The target was the anti-sigma factor antagonist from Actinospica.

Target sequence: MASMSVASAFDVRIDRSARQTVVRLIGELDLATCEHMRQAVADDALWDAPVVFDLSALKFCDSSGLRELLDLHRRAAARETPLRLAGVSAEVNRVFELTGALQYFDVYPDVAEALADPAQGSDSGSAGKSADSPES

Starting antibody Fv, numbered sequentially along each chain: VH: EVQLLESGPGLVKPSQTLSLTCTVSGGSINQVFVFWSWIRQHPGKGLEWIGYIWLPDVTDYNPSLKSRVAMSVDTSKNQFSLTLSSVTAADTAVYYCARFDFEKSYFDIWGQGTLVTVSS VL: DIQMTQSPSSLSASVGDRVTIACRASQSVYNVLNWYQQKPGKAPKLLIYAASKLQSGVPSRFSGSGSGTDFTLTISSVRPEDFATYFCQQNYDFPVTFGQGTKVDIK

All structures and binding changes described here were computed predictions, not experimental observations.

Round 1 paired VH D60L with VH S105D. Asp60 in CDR-H2 had formed salt bridges with target Arg38 and Arg67, while Ser105 in CDR-H3 grazed Arg74. The modelled interface held about level, and neither mutation was kept. Leu60 lay against target Arg38 and Asp105 against Arg74, perhaps offsetting the lost bridges.

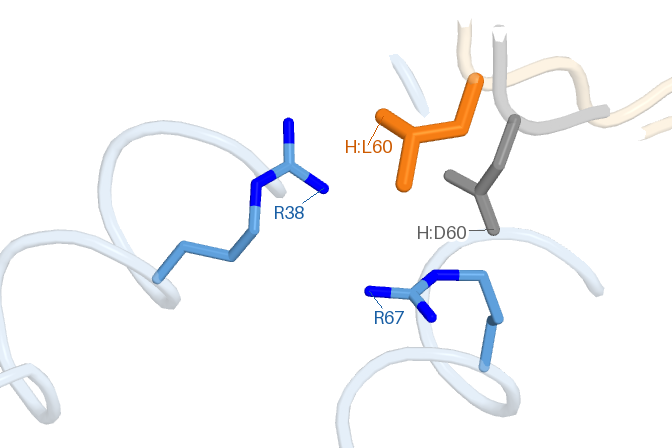
VH D60L beside target Arg38 and Arg67, with the old side chain gray, the new one orange and target residues blue. Here and below, any dashes link polar atoms that lie close in one sampled model; the description keeps to bonds found in a majority of the models.

Round 2 combined VH V58W, D60Y and F102S with VL Y92E. Besides Asp60's bridges, these positions had supplied contacts from Val58 to target Ser63 and Arg67, from Phe102 to Leu70, His73, Arg74 and Tyr104, and from Tyr92 to Asp44, Arg74, Arg75 and Ala78. The modelled interface deteriorated sharply. No reliable pose emerged, possibly because two central aromatic rings were gone.

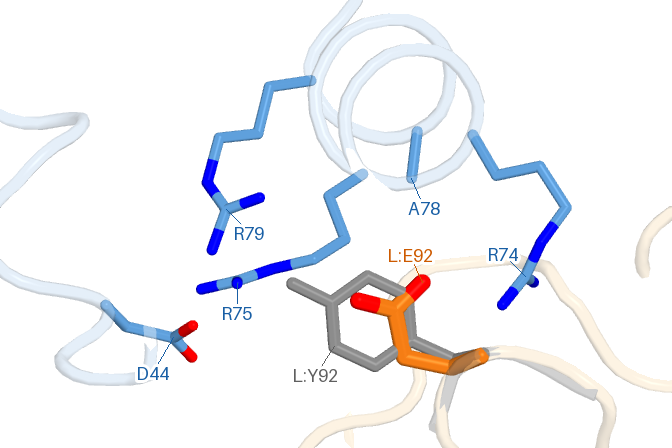
VL Y92E, overlaid on the earlier pose, near target Asp44, Arg74 and Arg75.

Round 3 made VH E103R, where the CDR-H3 glutamate had only brushed target Tyr104. A large deterioration of the modelled interface followed. Arg103 hydrogen-bonded to target Tyr104 and Ser133, but VH Tyr52 lost its bond to Arg67, and VH Phe102 left His73 and Tyr104. Those losses probably outweighed the gains.

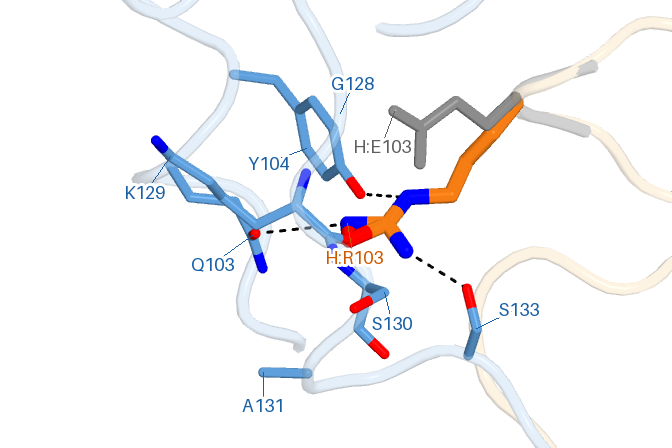
VH E103R near target Tyr104 and Ser133, with the old binder overlaid on the new pose.

Round 4 brought together VH V58T, F102L and Y106R and VL Y92F. Tyr106 had lacked a steady partner, whereas the other three lined the target's helical surface from Ser63 to Ala78. The modelled interface deteriorated greatly, leaving no trustworthy pose from which to assign a cause.

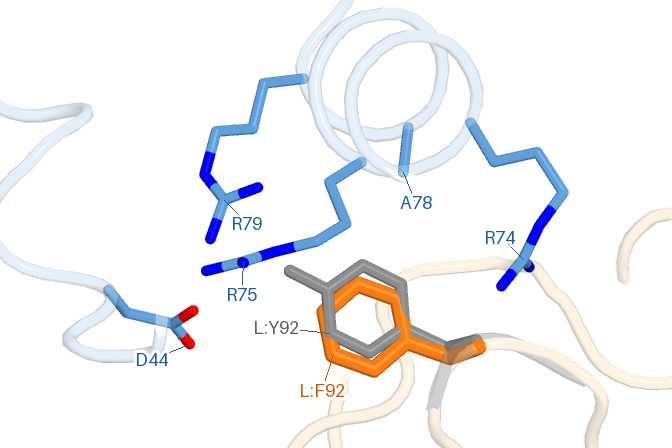
VL Y92F, overlaid on the earlier pose, near target Asp44, Arg75 and Ala78.

Round 5 tried VH V58I with VL Y30D. Val58 had touched target Ser63 and Arg67, and Tyr30 in CDR-L1 had covered Ala78 and hydrogen-bonded to Arg79. The modelled interface deteriorated severely, and the binder could not be placed reliably. Trading a broad ring for a short carboxylate was one plausible cause.

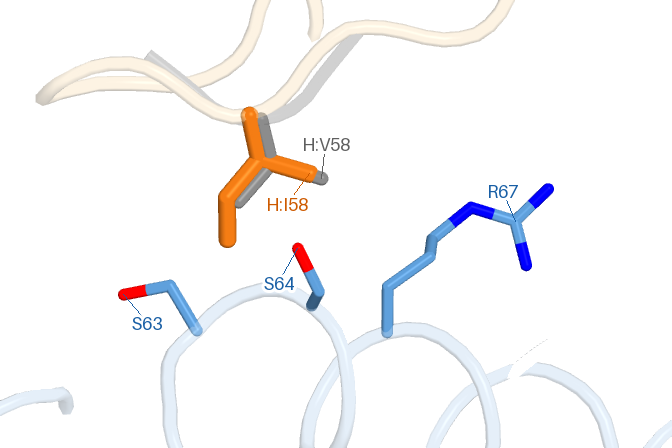
VH V58I, overlaid on the earlier pose, near target Ser63, Ser64 and Arg67.

Round 6 introduced VH F33Q, Y52R and D60N and VL N91L. Phe33 in CDR-H1 had nestled among target Leu70, Thr99, Gly100, Ala101 and Tyr104. Tyr52 and Asp60 had held target Arg67, and Asn91's backbone had bonded to Arg74. The modelled interface deteriorated heavily, with no dependable pose. A polar amide may have suited the hydrophobic patch poorly, and Arg52 may have repelled target Arg67.

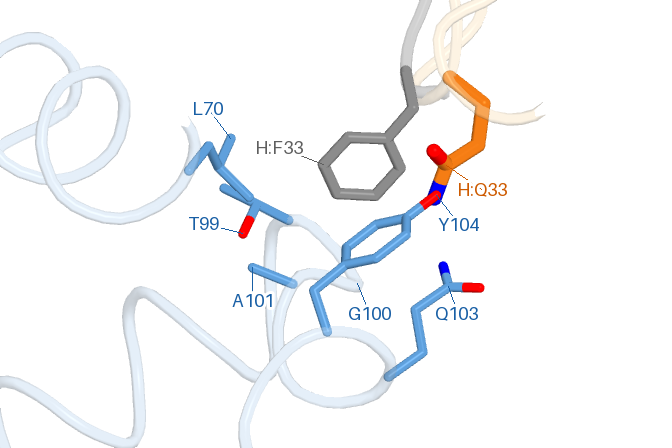
VH F33Q, overlaid on the earlier pose, among target Leu70, Thr99 and Tyr104.

Round 7 joined VH V32I to VL Y92N. Val32 had skimmed target Thr99, while Tyr92 in CDR-L3 rested on Arg75 and Ala78. The modelled interface deteriorated. Ile32 sat more fully against Thr99, but Asn92 offered only a hydrogen bond to target Arg79, suggesting that the ring's packing mattered.

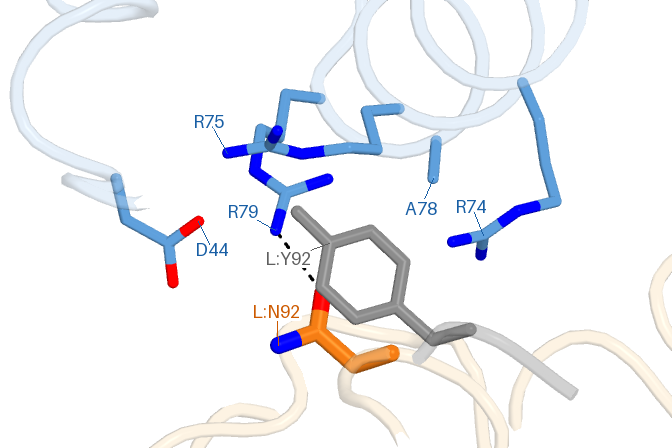
VL Y92N near target Arg75, Ala78 and Arg79.

Round 8 tested VH F102I and VL Y30L, replacing one ring beside target Leu70 and Tyr104 and another over Ala78 and Arg79. The result was a steep deterioration of the modelled interface. The pose was too uncertain to interpret, although the loss of Tyr30 was shared with round 5.

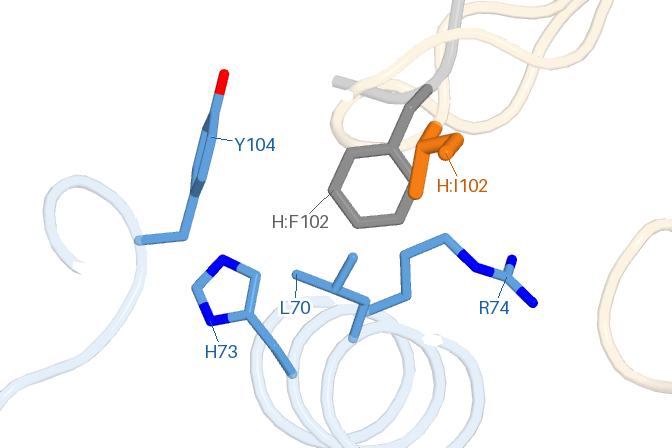
VH F102I near target Leu70, His73, Arg74 and Tyr104.

Round 9 combined VH S28P, W54F and F102I with VL Y92F. Ser28 had made no steady contact, Trp54 had touched target Leu66 and Leu70, and Phe102 and Tyr92 had both met Arg74. The modelled interface improved, making this the running best. Phe54 met target Arg67 and Leu70, Ile102 retained Leu70 and Arg74, and Phe92 retained Arg75 and Ala78, while Pro28 remained unengaged. VH Asp60's salt bridges disappeared, so better nonpolar fit may have compensated, though no single mutation could be credited.

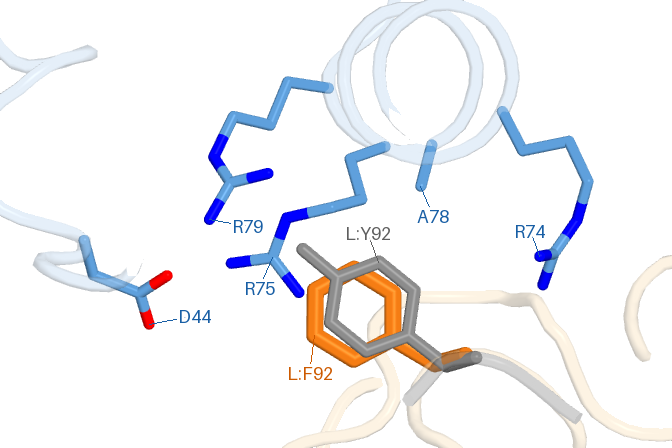
VL Y92F near target Asp44, Arg75 and Ala78.

Round 10 added VH F35L and Y106K. Phe35 had leaned on target Arg67, and Tyr106 had no stable contact. The modelled interface deteriorated. Leu35 still reached Arg67 and Lys106 found no partner, so the contacts offered little explanation, though a flat ring may have supported the arginine better.

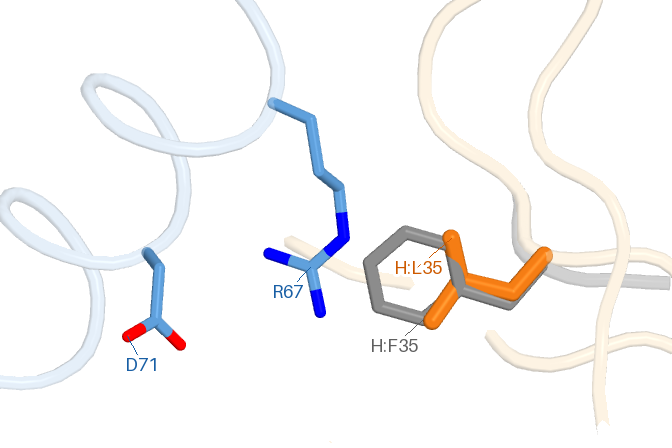
VH F35L near target Arg67 and Asp71.

Round 11 paired VH E103R with Y106K. Glu103 by then lay against target Tyr104, while Tyr106 remained unengaged. The modelled interface improved, and both mutations entered the running best. Arg103 kept the Tyr104 contact and Lys106 made none, leaving the gain unexplained. Each mutation had appeared in a poorer variant, which suggested that context mattered.

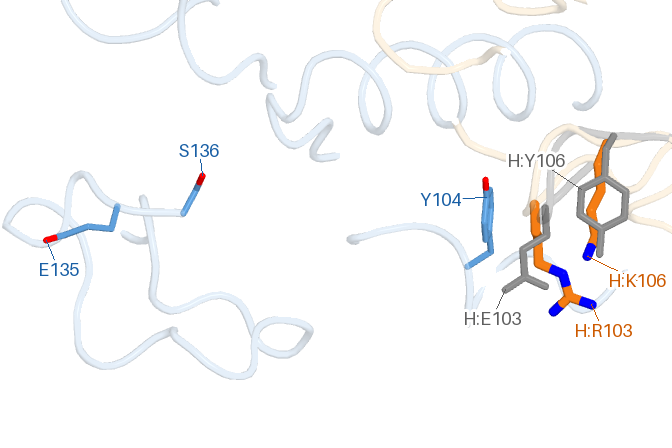
VH E103R and Y106K with target Tyr104, Glu135 and Ser136.

Round 12 made VH F35Y and S105A with VL N91H and F92Y. Phe35 had contacted target Arg67, Ser105 and Asn91 had hydrogen-bonded to Arg74, and Phe92 had covered Arg75, Ala78 and Arg79. The modelled interface deteriorated drastically. No credible pose remained, so disruption around Arg74 was only a guess.

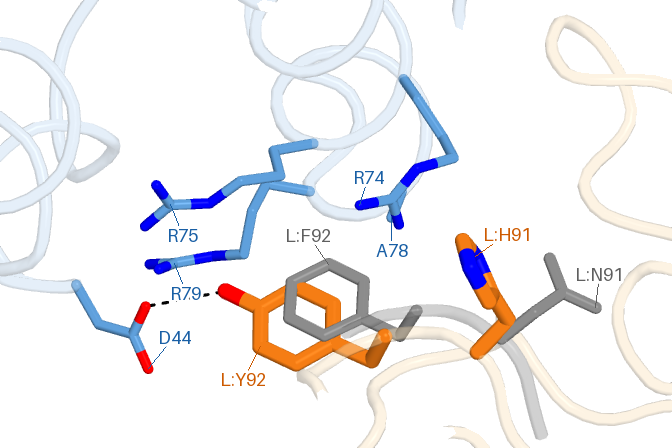
VL F92Y and N91H near target Asp44, Arg74 and Arg75.

Round 13 tested VL F92E alone, removing the ring from target Arg75, Ala78 and Arg79. Deterioration of the modelled interface was large. Glu92 formed salt bridges with target Arg74 and Arg79 but sat close to Asp44. Charge repulsion and lost packing probably cost more than the bridges returned.

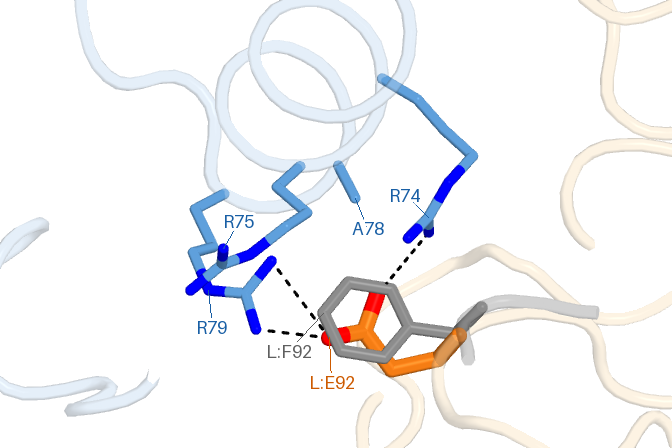
VL F92E near target Arg74, Arg75, Ala78 and Arg79.

Round 14 replaced the same ring through VL F92V. Again the modelled interface deteriorated sharply. Val92 scarcely reached target Arg79, and VL Tyr30 slipped off Ala78. Hydrophobicity without the ring's reach was apparently insufficient.

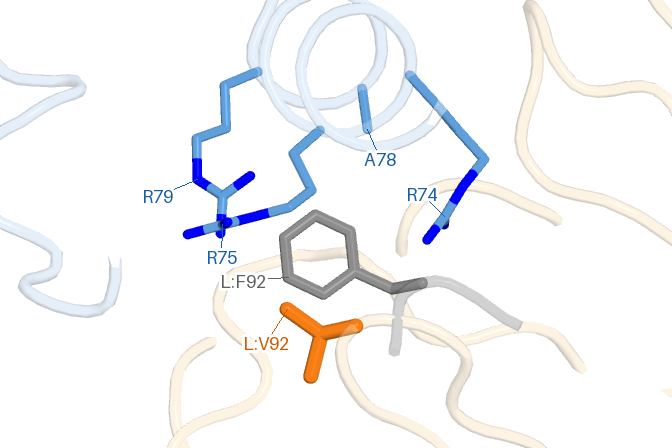
VL F92V near target Arg75, Ala78 and Arg79.

Round 15 added two hydroxyls through VH F54Y and VL F92Y. Phe54 had touched target Leu66, Arg67 and Leu70, and Phe92 had spanned Arg75 to Arg79. The modelled interface deteriorated greatly, and the pose changed. Tyr54 kept Leu70 and made a backbone hydrogen bond with target Tyr104, while Tyr92 bonded to Asp44. The added polarity may have favored a poorer arrangement.

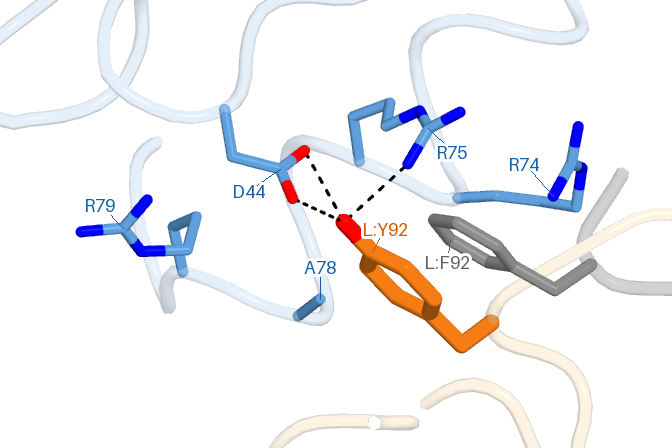
VL F92Y near target Asp44, Arg74 and Arg75.

Round 16 made VL N31L, at a CDR-L1 position that had grazed target Ala78. The modelled interface deteriorated severely. Leu31 touched Ala78 just as lightly, so the contacts did not account for the result.

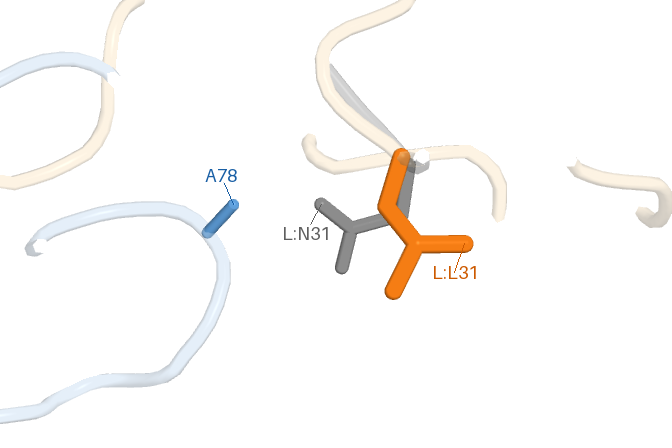
VL N31L near target Ala78, with the old binder overlaid on the new pose.

Round 17 made VL N91A, where the CDR-L3 asparagine had formed a backbone hydrogen bond to target Arg74. The modelled interface improved, and the mutation joined the running best. Ala91 preserved that bond, which needed no amide side chain. The smaller residue may have eased the loop's fit, though the contacts showed no change.

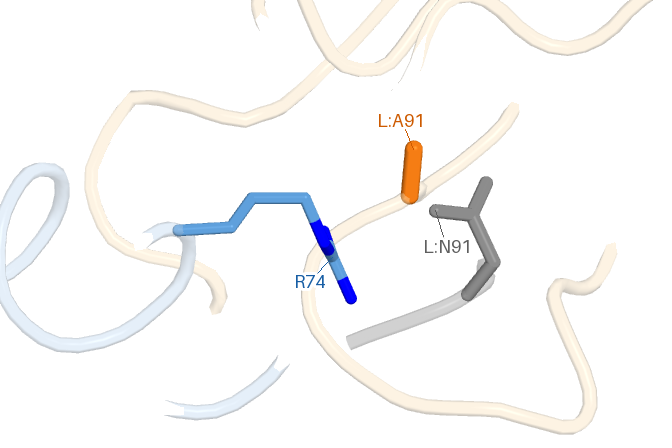
VL N91A beside target Arg74.

The overall best design came from round 17 and carried VH S28P, W54F, F102I, E103R and Y106K with VL N91A and Y92F. Its modelled interface was confidently predicted and greatly improved over the start.

Final sequence: VH: EVQLLESGPGLVKPSQTLSLTCTVSGGPINQVFVFWSWIRQHPGKGLEWIGYIFLPDVTDYNPSLKSRVAMSVDTSKNQFSLTLSSVTAADTAVYYCARFDIRKSKFDIWGQGTLVTVSS VL: DIQMTQSPSSLSASVGDRVTIACRASQSVYNVLNWYQQKPGKAPKLLIYAASKLQSGVPSRFSGSGSGTDFTLTISSVRPEDFATYFCQQAFDFPVTFGQGTKVDIK

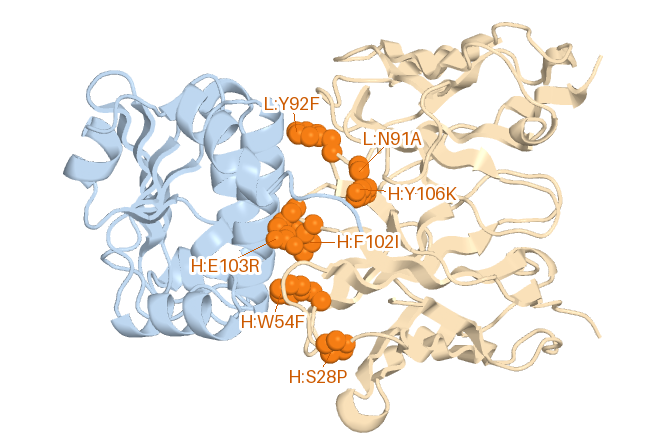
The final complex, with the target pale blue, the binder pale orange and side chains differing from the start as orange spheres.

The predictions favored nonpolar cover around target Leu70, supplied by VH Phe33, Phe54 and Ile102, with Phe33 and VH Arg103 also meeting target Tyr104. Target Arg67 was held by packing from VH Phe35, Phe54 and Val58 and by hydrogen bonds from VH Tyr52 and the Thr59 backbone. Target Arg74 took hydrogen bonds from VH Ser105 and the backbone of VL positions 91 and 92.

The clearest preferences were a small alanine at VL 91 and a phenyl ring at VL 92, lying over target Arg75, Ala78 and Arg79. Keeping VL Tyr30 was also favored, although that evidence came only from combined mutations. The predictions argued against a short or acidic residue at VL 92, leucine at VL 31, and tyrosines at VH 54 and VL 92 together. Despite the site's many arginines, they appeared to reward packing against those side chains more than adding salt bridges.